# Fitting a Minibinder to a Bacterial Exoribonuclease Domain

A protein surface that mixes hydrocarbon side chains with charges and exposed backbone poses a double problem. A binder has to cover the nonpolar parts closely while leaving each polar group either a partner or access to water. Such a site lies on our target, a 3'-5' exoribonuclease Rv2179c-like domain-containing protein from Pseudomonadota.

Target sequence: MNDNLQPARPTMVDVMIDTETLGTTPGSAILSIGAVMFGPSGLGETFYAPVLLSSCIDVGLVIDPGTVSWWIKQSEEARTAAFRADAAPLRVVLQKFAYWFEMQGAKKPWCHGATFDVPLLDAAYRACRIAQPWEFWNVRDTRTLYDLAGLQVDRSAGTHHNALDDAIAQAKTAAQALRALTREEVCA

Starting minibinder, 68 residues: MSEAITLDEDIIERIEQAGSAAGQIALGLYFLKVASGYEVTRDELERIFRSQRDDDDFDEFFRRYIAR

Co-folded model of the target and the binder:
């Protein structure tokens, strides 16, 4: 038994990230970044920033026509949240996100789909020549976590107007999964 | 540029009929921004259009779909 070696209160290092984009592959333009710190005990601080589309184009990010058509078909609320007048340039948003990530003591970025949010952000950071704030081996995927915990994302419980709302919904499910997998170690 | 617009099936159909990928992207984003209450300058629209392909005729696109 080694519970005396456990920290009394673990440092929260996990960040759930969600993005709104104009494409589905690395190199796609970013419309917003939403993020929330989380752990088995719950949720922590949040980040949200809309991104000025023209600044994405200026650094060579691209736009997918199918994704534009998809946005046309969304609700007015979803479109208004994604295409914000108060948007900042991509470089500024990426610098603020990296600073926030580091100030929170974050280490492990999570997203729903190992091939989407984080790889798209990696490409955006590269295009801006800004170092992303995480090591590539710390990236985590909720789909694998949910499979192991026997959980499914509950999309019925929250609002889904923007990337932050989606990140919060994912973080709640991920925190539940972590509690289930780490608390019941002898029952697993 | 134009006043705010409502995105309906006629607008969606016109975007789909804009021909090239560059035209669909530029016109779609034009309507998305205008519907959200934003102004879109000719220069901004041209940058979006040309970011897709350099060989398409932006002046013809602009006259046909944006201005008279």
């Amino acid at each position: 038994m080694n519970d005396n070696l456990q920290p009394a209160r673990p440092t929260m290092v996990d960040v759930m990230i969600d993005t709104e984009t104009l494409g589905t592959t690395p190199g796609s333009a970013i419309l917003s970044i939403g993020a929330v710190m989380f752990g088995p005990s719950g949720l922590g601080e949040t980040f949200y920033a809309p991104v000025l589309l023209s600044s994405c184009i200026d650094v060579g990010l691209v736009i997918d026509p199918g994704t534009v058509s998809w946005w046309i078909k969304q609700s007015e609320e979803a479109r208004t949240a994604a295409f914000r007048a108060d948007a900042a340039p991509l470089r500024v948003v990426l610098q603020k996100f990296a600073y926030w990530f580091e100030m929170q003591g974050a280490k492990k970025p999570w997203c729903h789909g190992a091939t989407f949010d984080v790889p798209l952000l990696d490409a955006a950071y590269r295009a801006c020549r800004i170092a992303q704030p995480w090591e590539f081996w710390n990236v985590r995927d909720t789909r694998t976590l949910y499979d192991l915990a026997g959980l499914q994302v509950d999309r019925s419980a929250g609002t889904h107007h923007n990337a932050l709302d989606d990140a919060i919904a994912q973080a709640k499910t991920a925190a539940q999964a972590l509690r289930a997998l780490t608390r019941e170690e002898v029952c697993a | 540029m134009s006043e705010a617009i409502t995105l309906d099936e006629d607008i969606i159909e016109r975007i789909e009929q804009a021909g090239s990928a560059a035209g669909q992207i530029a016109l779609g984003l034009y309507f998305l921004k205008v519907a959200s209450g934003y102004e879109v300058t000719r220069d901004e629209l041209e940058r979006i259009f040309r970011s897709q392909r350099d060989d398409d005729d932006f002046d013809e696109f602009f006259r046909r779909y944006i201005a008279r």

All structures and outcomes here come from computation, and none has been measured.

At the start, binder L7, I12 and I15 gather around target I72. Binder helix 2 lays I25, L29 and L32 across a largely nonpolar patch that includes target I63, P65, V68, W71 and F83. Binder Y38 meets the target loop from F83 to A85, and binder I48 rests on target I57. Every mutation is made in the binder, and each design is built on and compared with the current lead, the best design so far.

## I12R + G28N

Predicted affinity is lower with I12R + G28N. In the lead, I12 in helix 1 rests on target I72, while G28 in helix 2 grazes target V68 and I72. The variant cannot be placed reliably, so its contacts are unknown. Both mutations bring larger, polar groups toward hydrocarbon, and either could be responsible.

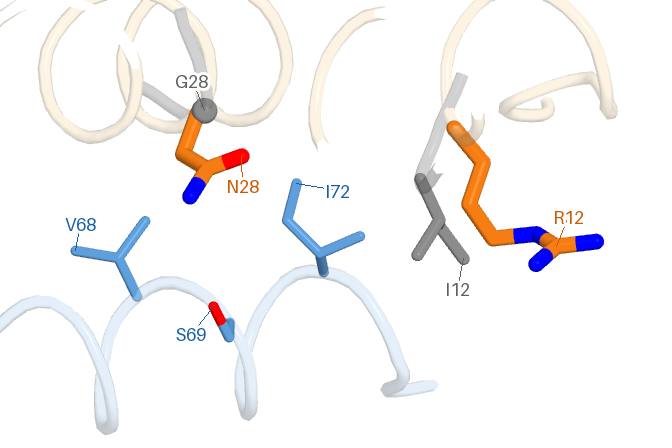
G28N and I12R near target V68, S69 and I72, with old side chains gray, new ones orange and target residues blue. The close-ups each come from a single predicted structure, whose polar contacts are dashed; some don't hold up in repeat predictions, and the text doesn't count them.

## L7Y + I48M

L7Y + I48M is predicted to destabilize the complex. Loop residue L7 ordinarily contacts target I72 and R79, and I48 in helix 3 contacts target I57. No dependable binding mode emerges for the variant. A broad ring and a flexible thioether may fit less well than the branched side chains they replace.

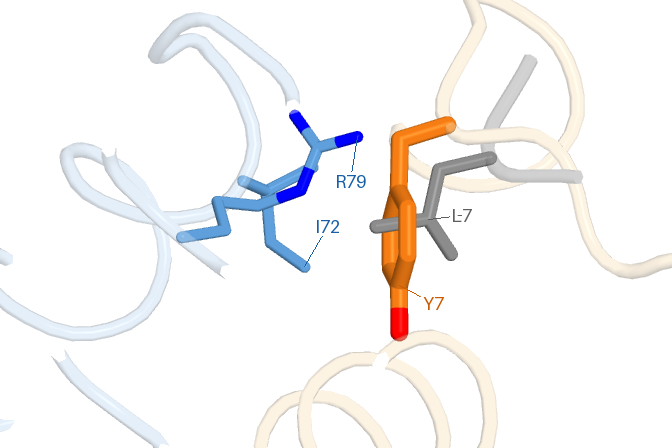
L7Y beside target I72 and R79.

## L32R + S36G

The L32R + S36G design is predicted to bind far more weakly. In the lead's helix 2, L32 nestles among target W71, I72, R79 and F83, while S36 skims target R79, T80 and F83. The new arrangement is uncertain. Arginine would put charge into a mostly nonpolar site beside another arginine, and glycine could loosen the helix.

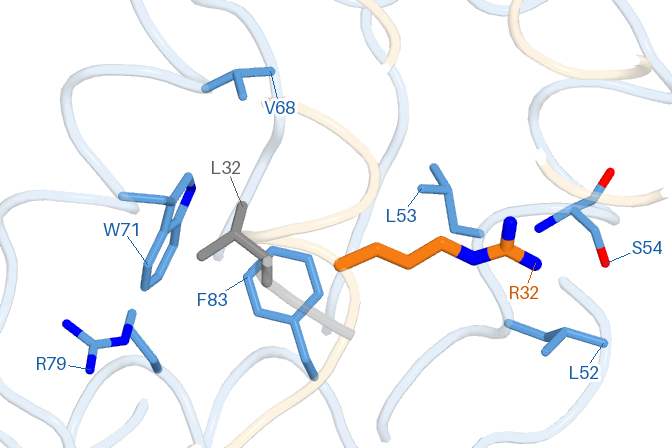
L32R, laid onto the earlier design's pose, with target L52, L53, S54, V68, W71, R79 and F83.

## L7K + L29K

L7K + L29K lowers predicted affinity. Binder L29 normally sits amid target L22, L53, I63, V68 and F83, and binder L7 lies against target I72 and R79. Neither lysine can be located with confidence. Stripping water from a charge at position 29 is a likely cost, although K7 could also be repelled by target R79.

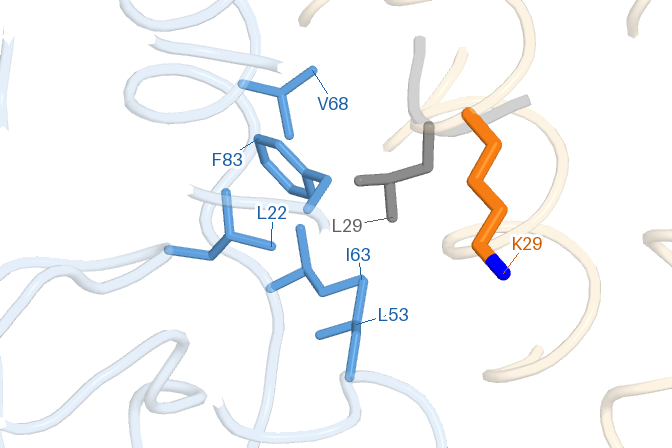
L29K among target L22, L53, I63, V68 and F83.

## G28E + Q52D

Predicted affinity falls steeply with G28E + Q52D. In the lead, G28 only brushes target V68 and I72, as Q52 in helix 3 does target I63. The variant yields no trustworthy complex. Light contact need not mean spare room: glycine may mark a close approach, and either new carboxylate would face nonpolar side chains.

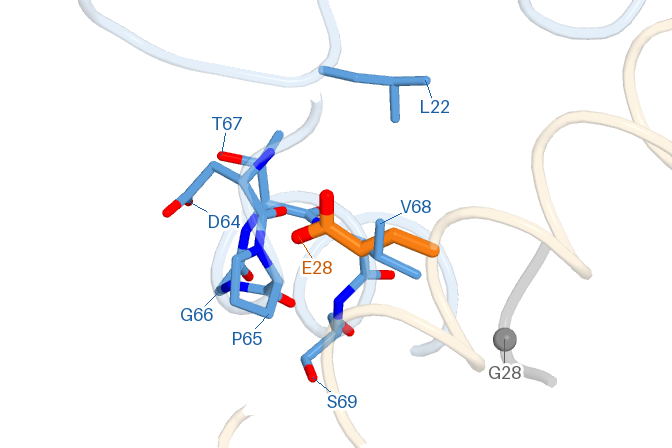
G28E, laid onto the earlier design's pose, with target L22 and D64 through S69.

## L7I + S36A

L7I + S36A leaves predicted affinity about the same. Binder I7 keeps leucine's contacts with target I72 and R79. Binder A36 still grazes target F83 but loses serine's faint contacts with target R79 and T80. These conservative mutations change little in this setting, and the starting design remains the current lead.

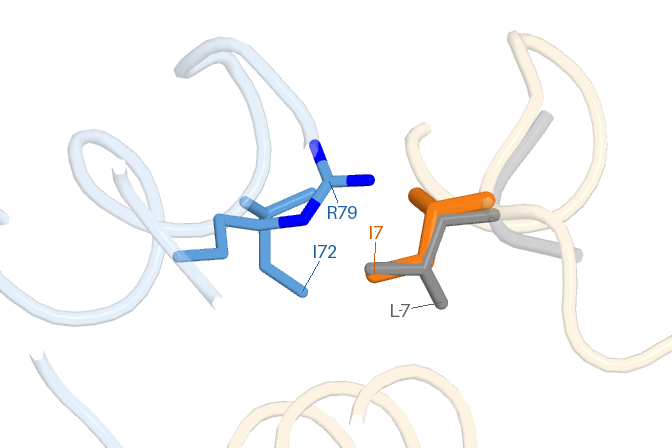
L7I against target I72 and R79.

## I12V + I25L

With I12V + I25L, the binder is predicted to bind more weakly. Beforehand, binder I12 contacts target I72, and binder I25 contacts target I63 and P65; afterward, the placement is unresolved. Both mutations preserve hydrocarbon character, which suggests a problem of size or shape.

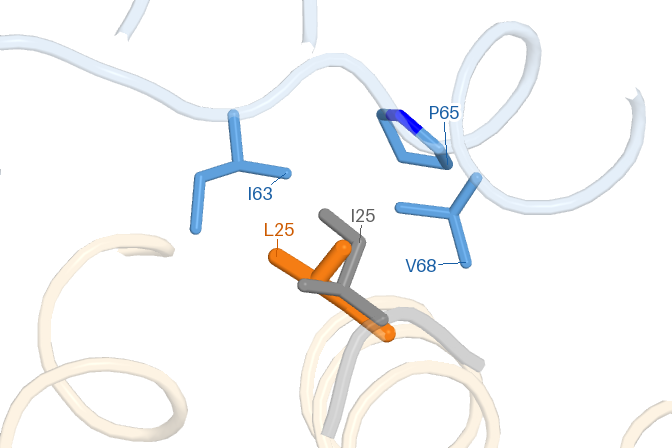
I25L near target I63, P65 and V68.

## G28L + Y38A

G28L + Y38A is predicted to make the complex less stable. The lead's loop residue Y38 covers target F83, R84 and A85 and hydrogen-bonds to the backbone of F83. Alanine lacks both its ring and its hydroxyl, while leucine at binder position 28 may crowd target V68 and I72. Without a reliable model of the variant, both explanations stay open.

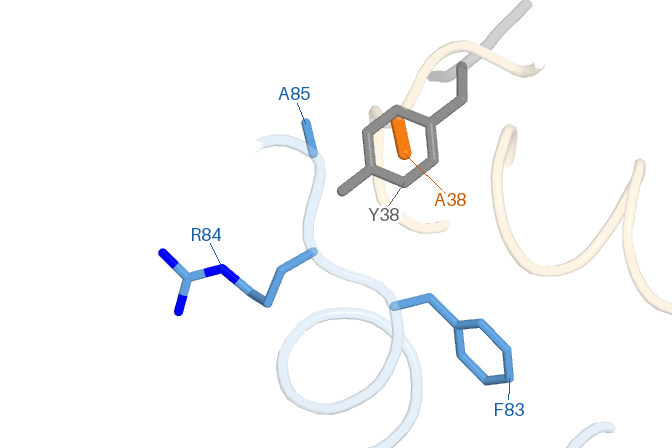
Y38A beside target F83, R84 and A85.

## I12V

I12V alone leaves predicted affinity essentially unchanged and is not carried forward. Valine, one carbon smaller, still reaches target I72. This tolerance points to I25L as the likelier cause of the loss in the earlier pair.

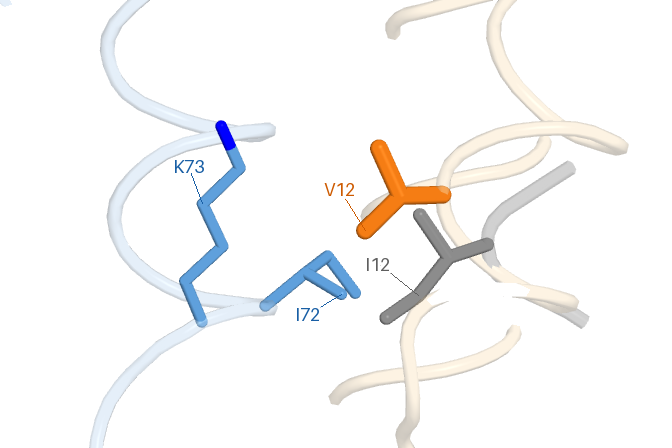
I12V next to target I72 and K73.

## I25V

Predicted affinity is much higher with I25V, and this design becomes the current lead. Binder V25 retains contact with target I63 and P65, and binder Q52 gains a hydrogen bond to the backbone of target I63. Valine keeps isoleucine's beta branch, which leucine lacks, in a smaller volume. The trim may let the neighboring helix settle into hydrogen-bonding range, so a mutation's effect can appear at another residue.

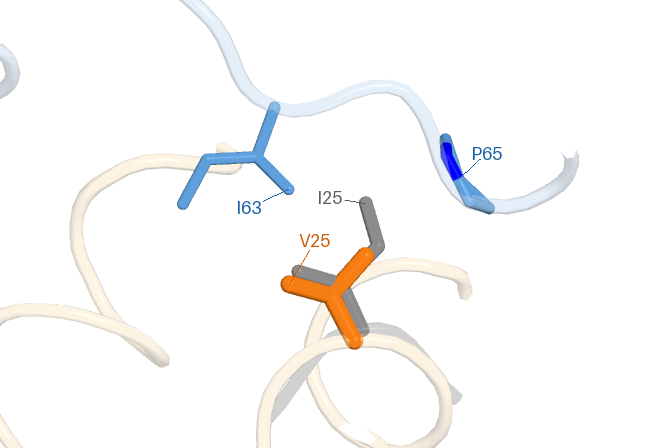
I25V against target I63 and P65.

## V25A + R47Y

V25A + R47Y is predicted to destabilize the complex severely. In the new lead, V25 rests on target I63 and P65, and R47 in helix 3 forms a salt bridge with target D58. The variant has no well-defined placement. Alanine may be too small to fill valine's space, and tyrosine cannot supply the positive charge.

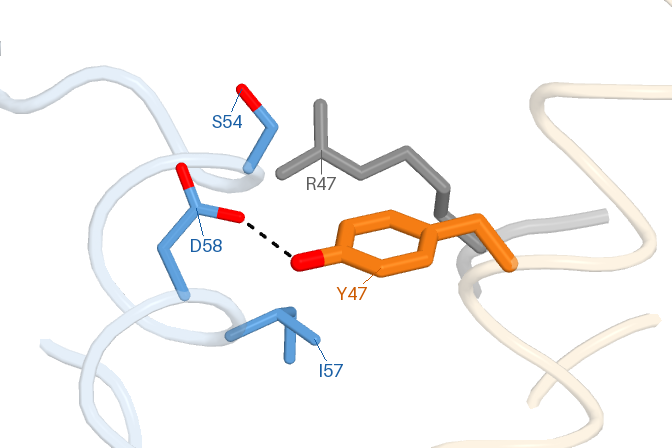
R47Y near target S54, I57 and D58.

## L7S + S36E

L7S + S36E makes little difference to predicted affinity, so the lead stands. Binder S7 gives up leucine's contacts with target I72 and R79, though binder I11 now reaches I72. Binder E36 engages the target more than serine did, forming a salt bridge with target R79 and a hydrogen bond with target T80, but it also approaches the like charge of target E76. Gains and costs plausibly cancel.

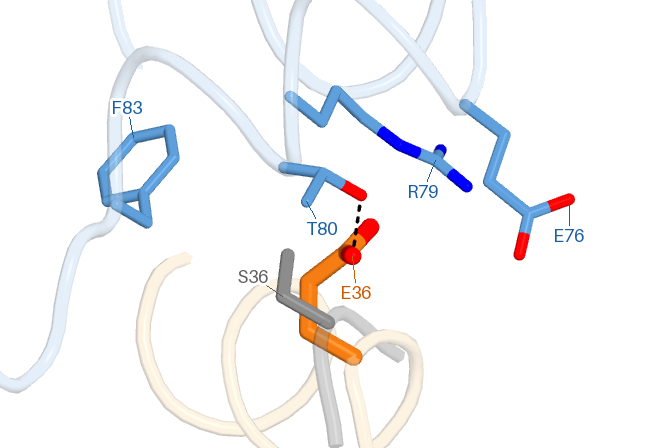
S36E among target E76, R79, T80 and F83.

## R53M

The R53M design is predicted to bind much more weakly. Binder R53 lies in a loop with no persistent target contact, and the variant's position on the target is uncertain. The contacts do not explain this result.

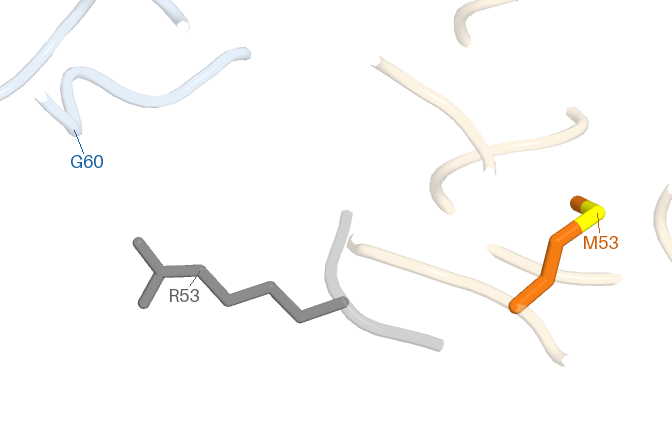
R53M, laid onto the earlier design's pose, with target G60.

## V25M + R47N

Predicted affinity is far lower for V25M + R47N. The lead's V25 fits against target I63 and P65, and its R47 pairs with target D58; no credible arrangement is found for their replacements. Methionine may be too long for the first site, while asparagine is short and uncharged for the second. Their effects cannot be separated here.

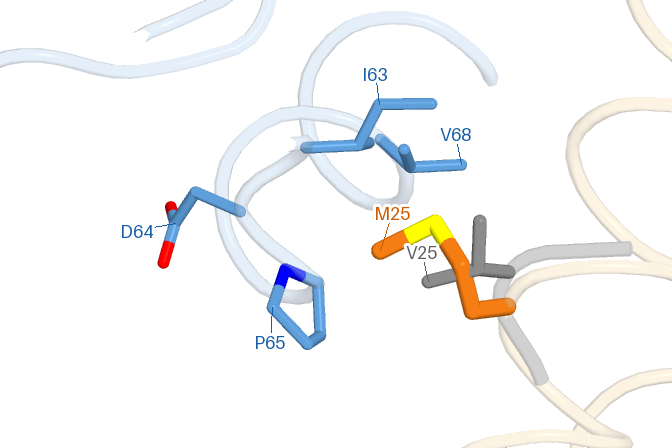
V25M beside target I63, D64, P65 and V68.

## G28M

On its own, G28M is predicted to destabilize the complex greatly. Glycine lies just within reach of target V68 and I72, whereas the methionine variant cannot be seated convincingly. Polar, acidic and nonpolar replacements have now all appeared in poorer designs, and this one isolates the position. Lack of room is the simplest shared explanation.

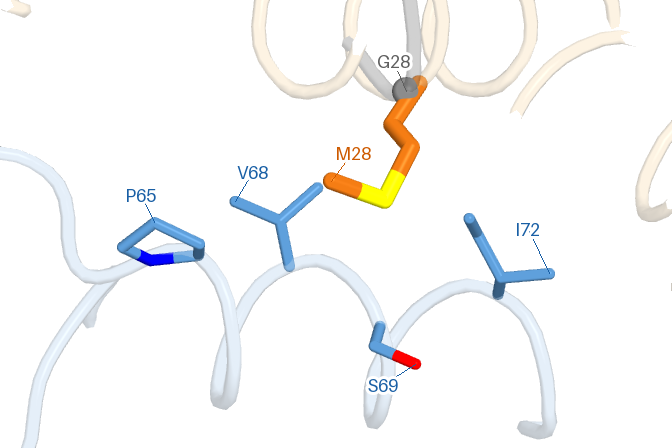
G28M near target P65, V68, S69 and I72.

## Q52F

Q52F gives lower predicted affinity. Glutamine's hydrogen bond to the backbone of target I63 disappears, and phenylalanine only skims target I63 and P65. Binder L29 also loses contact with target F83. Added hydrophobic area apparently fails to replace a well-placed polar bond.

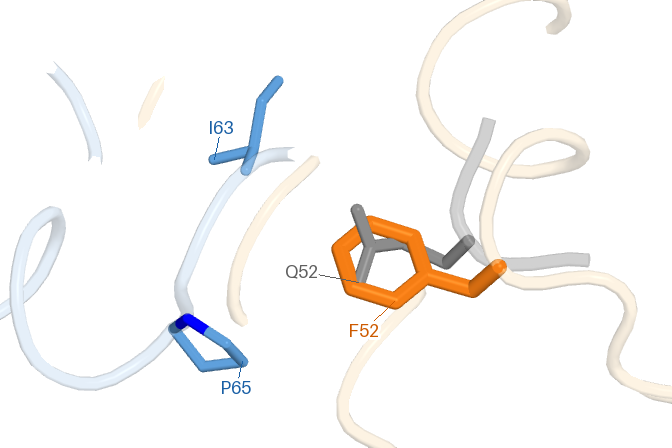
Q52F beside target I63 and P65.

## Y38N + R47K

Y38N + R47K is predicted to stabilize the complex, and both mutations join I25V in the current lead. In the preceding lead, Y38 rests on target F83 and A85 without the hydrogen bond it made at the start. Binder N38 hydrogen-bonds to the backbone of both and stays against A85, a role well suited to a compact amide.

Binder K47 preserves the salt bridge to target D58 and adds contact with target S54 and I57. Binder S36 also gains a hydrogen bond to the backbone of target R79. Either mutation, or both, could account for the improvement.

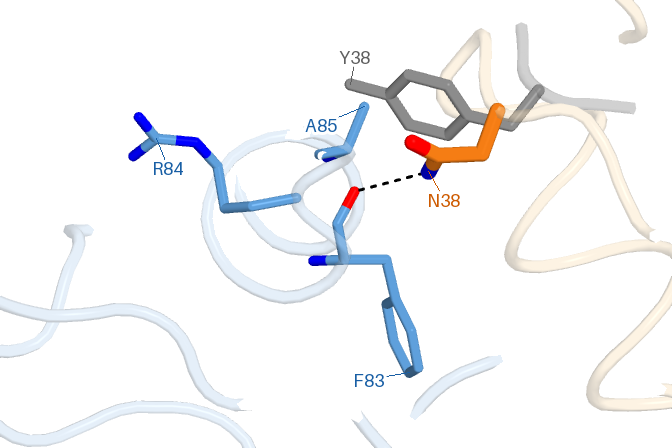
Y38N with target F83, R84 and A85.

## L7I + S36A

Made on this lead, L7I + S36A gives a design predicted to bind more tightly, and it is carried forward. Here binder L7 contacts only target R79, and I7 adds target I72. Binder A36 loses serine's hydrogen bond to target R79 but stays against target F83, and alanine's preference for helices may compensate. The same pair was neutral in the starting design, so its value appears to depend on the surrounding interface.

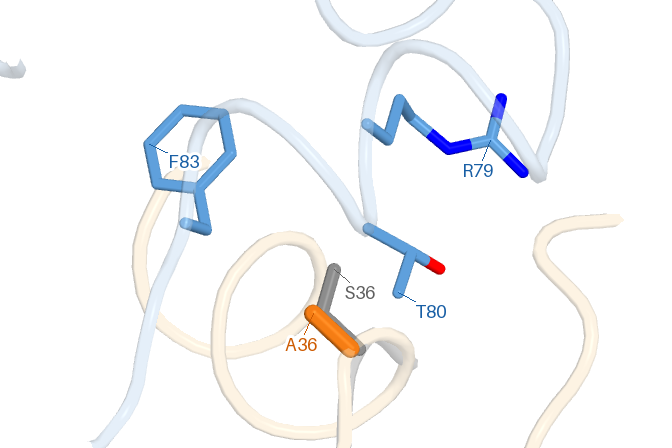
S36A near target R79, T80 and F83.

## L7I + I25V + S36A + Y38N + R47K

The best design overall carries these five mutations. Its predicted affinity is far higher than that of the start, and its interface is modelled with confidence.

Final sequence: MSEAITIDEDIIERIEQAGSAAGQVALGLYFLKVAAGNEVTRDELEKIFRSQRDDDDFDEFFRRYIAR

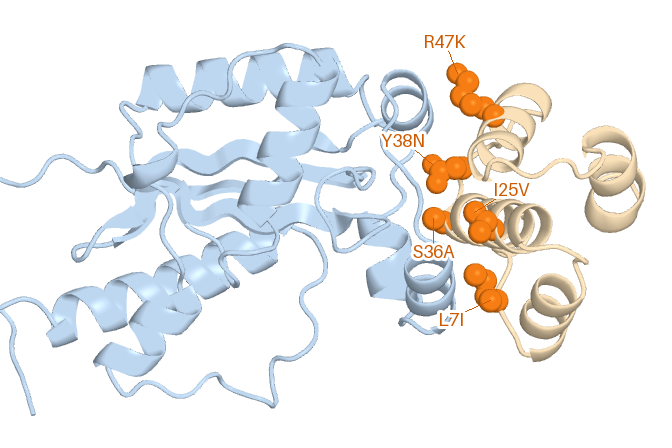
The whole final complex, with the target pale blue, the binder pale orange and side chains that differ from the start as orange spheres.

## What this target wants from a binder

The predictions favor a closely fitted nonpolar face on binder helix 2. L29 covers target L22, L53, I63, V68 and F83, while L32 covers target W71, I72, R79 and F83. Small binder residues complete this face: valine at 25 against target P65, glycine at 28 and, in the final setting, alanine at 36 against target F83. Branched hydrocarbon side chains at binder positions 7, 12 and 15 surround target I72, with some latitude at 7 and 12.

Around this center, the predictions favor polar groups with specific partners. Binder N38 offers an amide to the backbone of target F83 and A85, binder Q52 does the same for target I63, and binder K47 pairs with target D58. Nearby, binder I48 and S51 rest on target L53 and I57, respectively.

Single mutations argue against adding bulk at binder position 28, exchanging Q52 for an aromatic ring, or assuming that R53 is dispensable because it lacks a lasting contact. Paired mutations suggest, less directly, avoiding charge at 29 and 32, side chains longer or shorter than valine at 25, and loss of the positive charge at 47.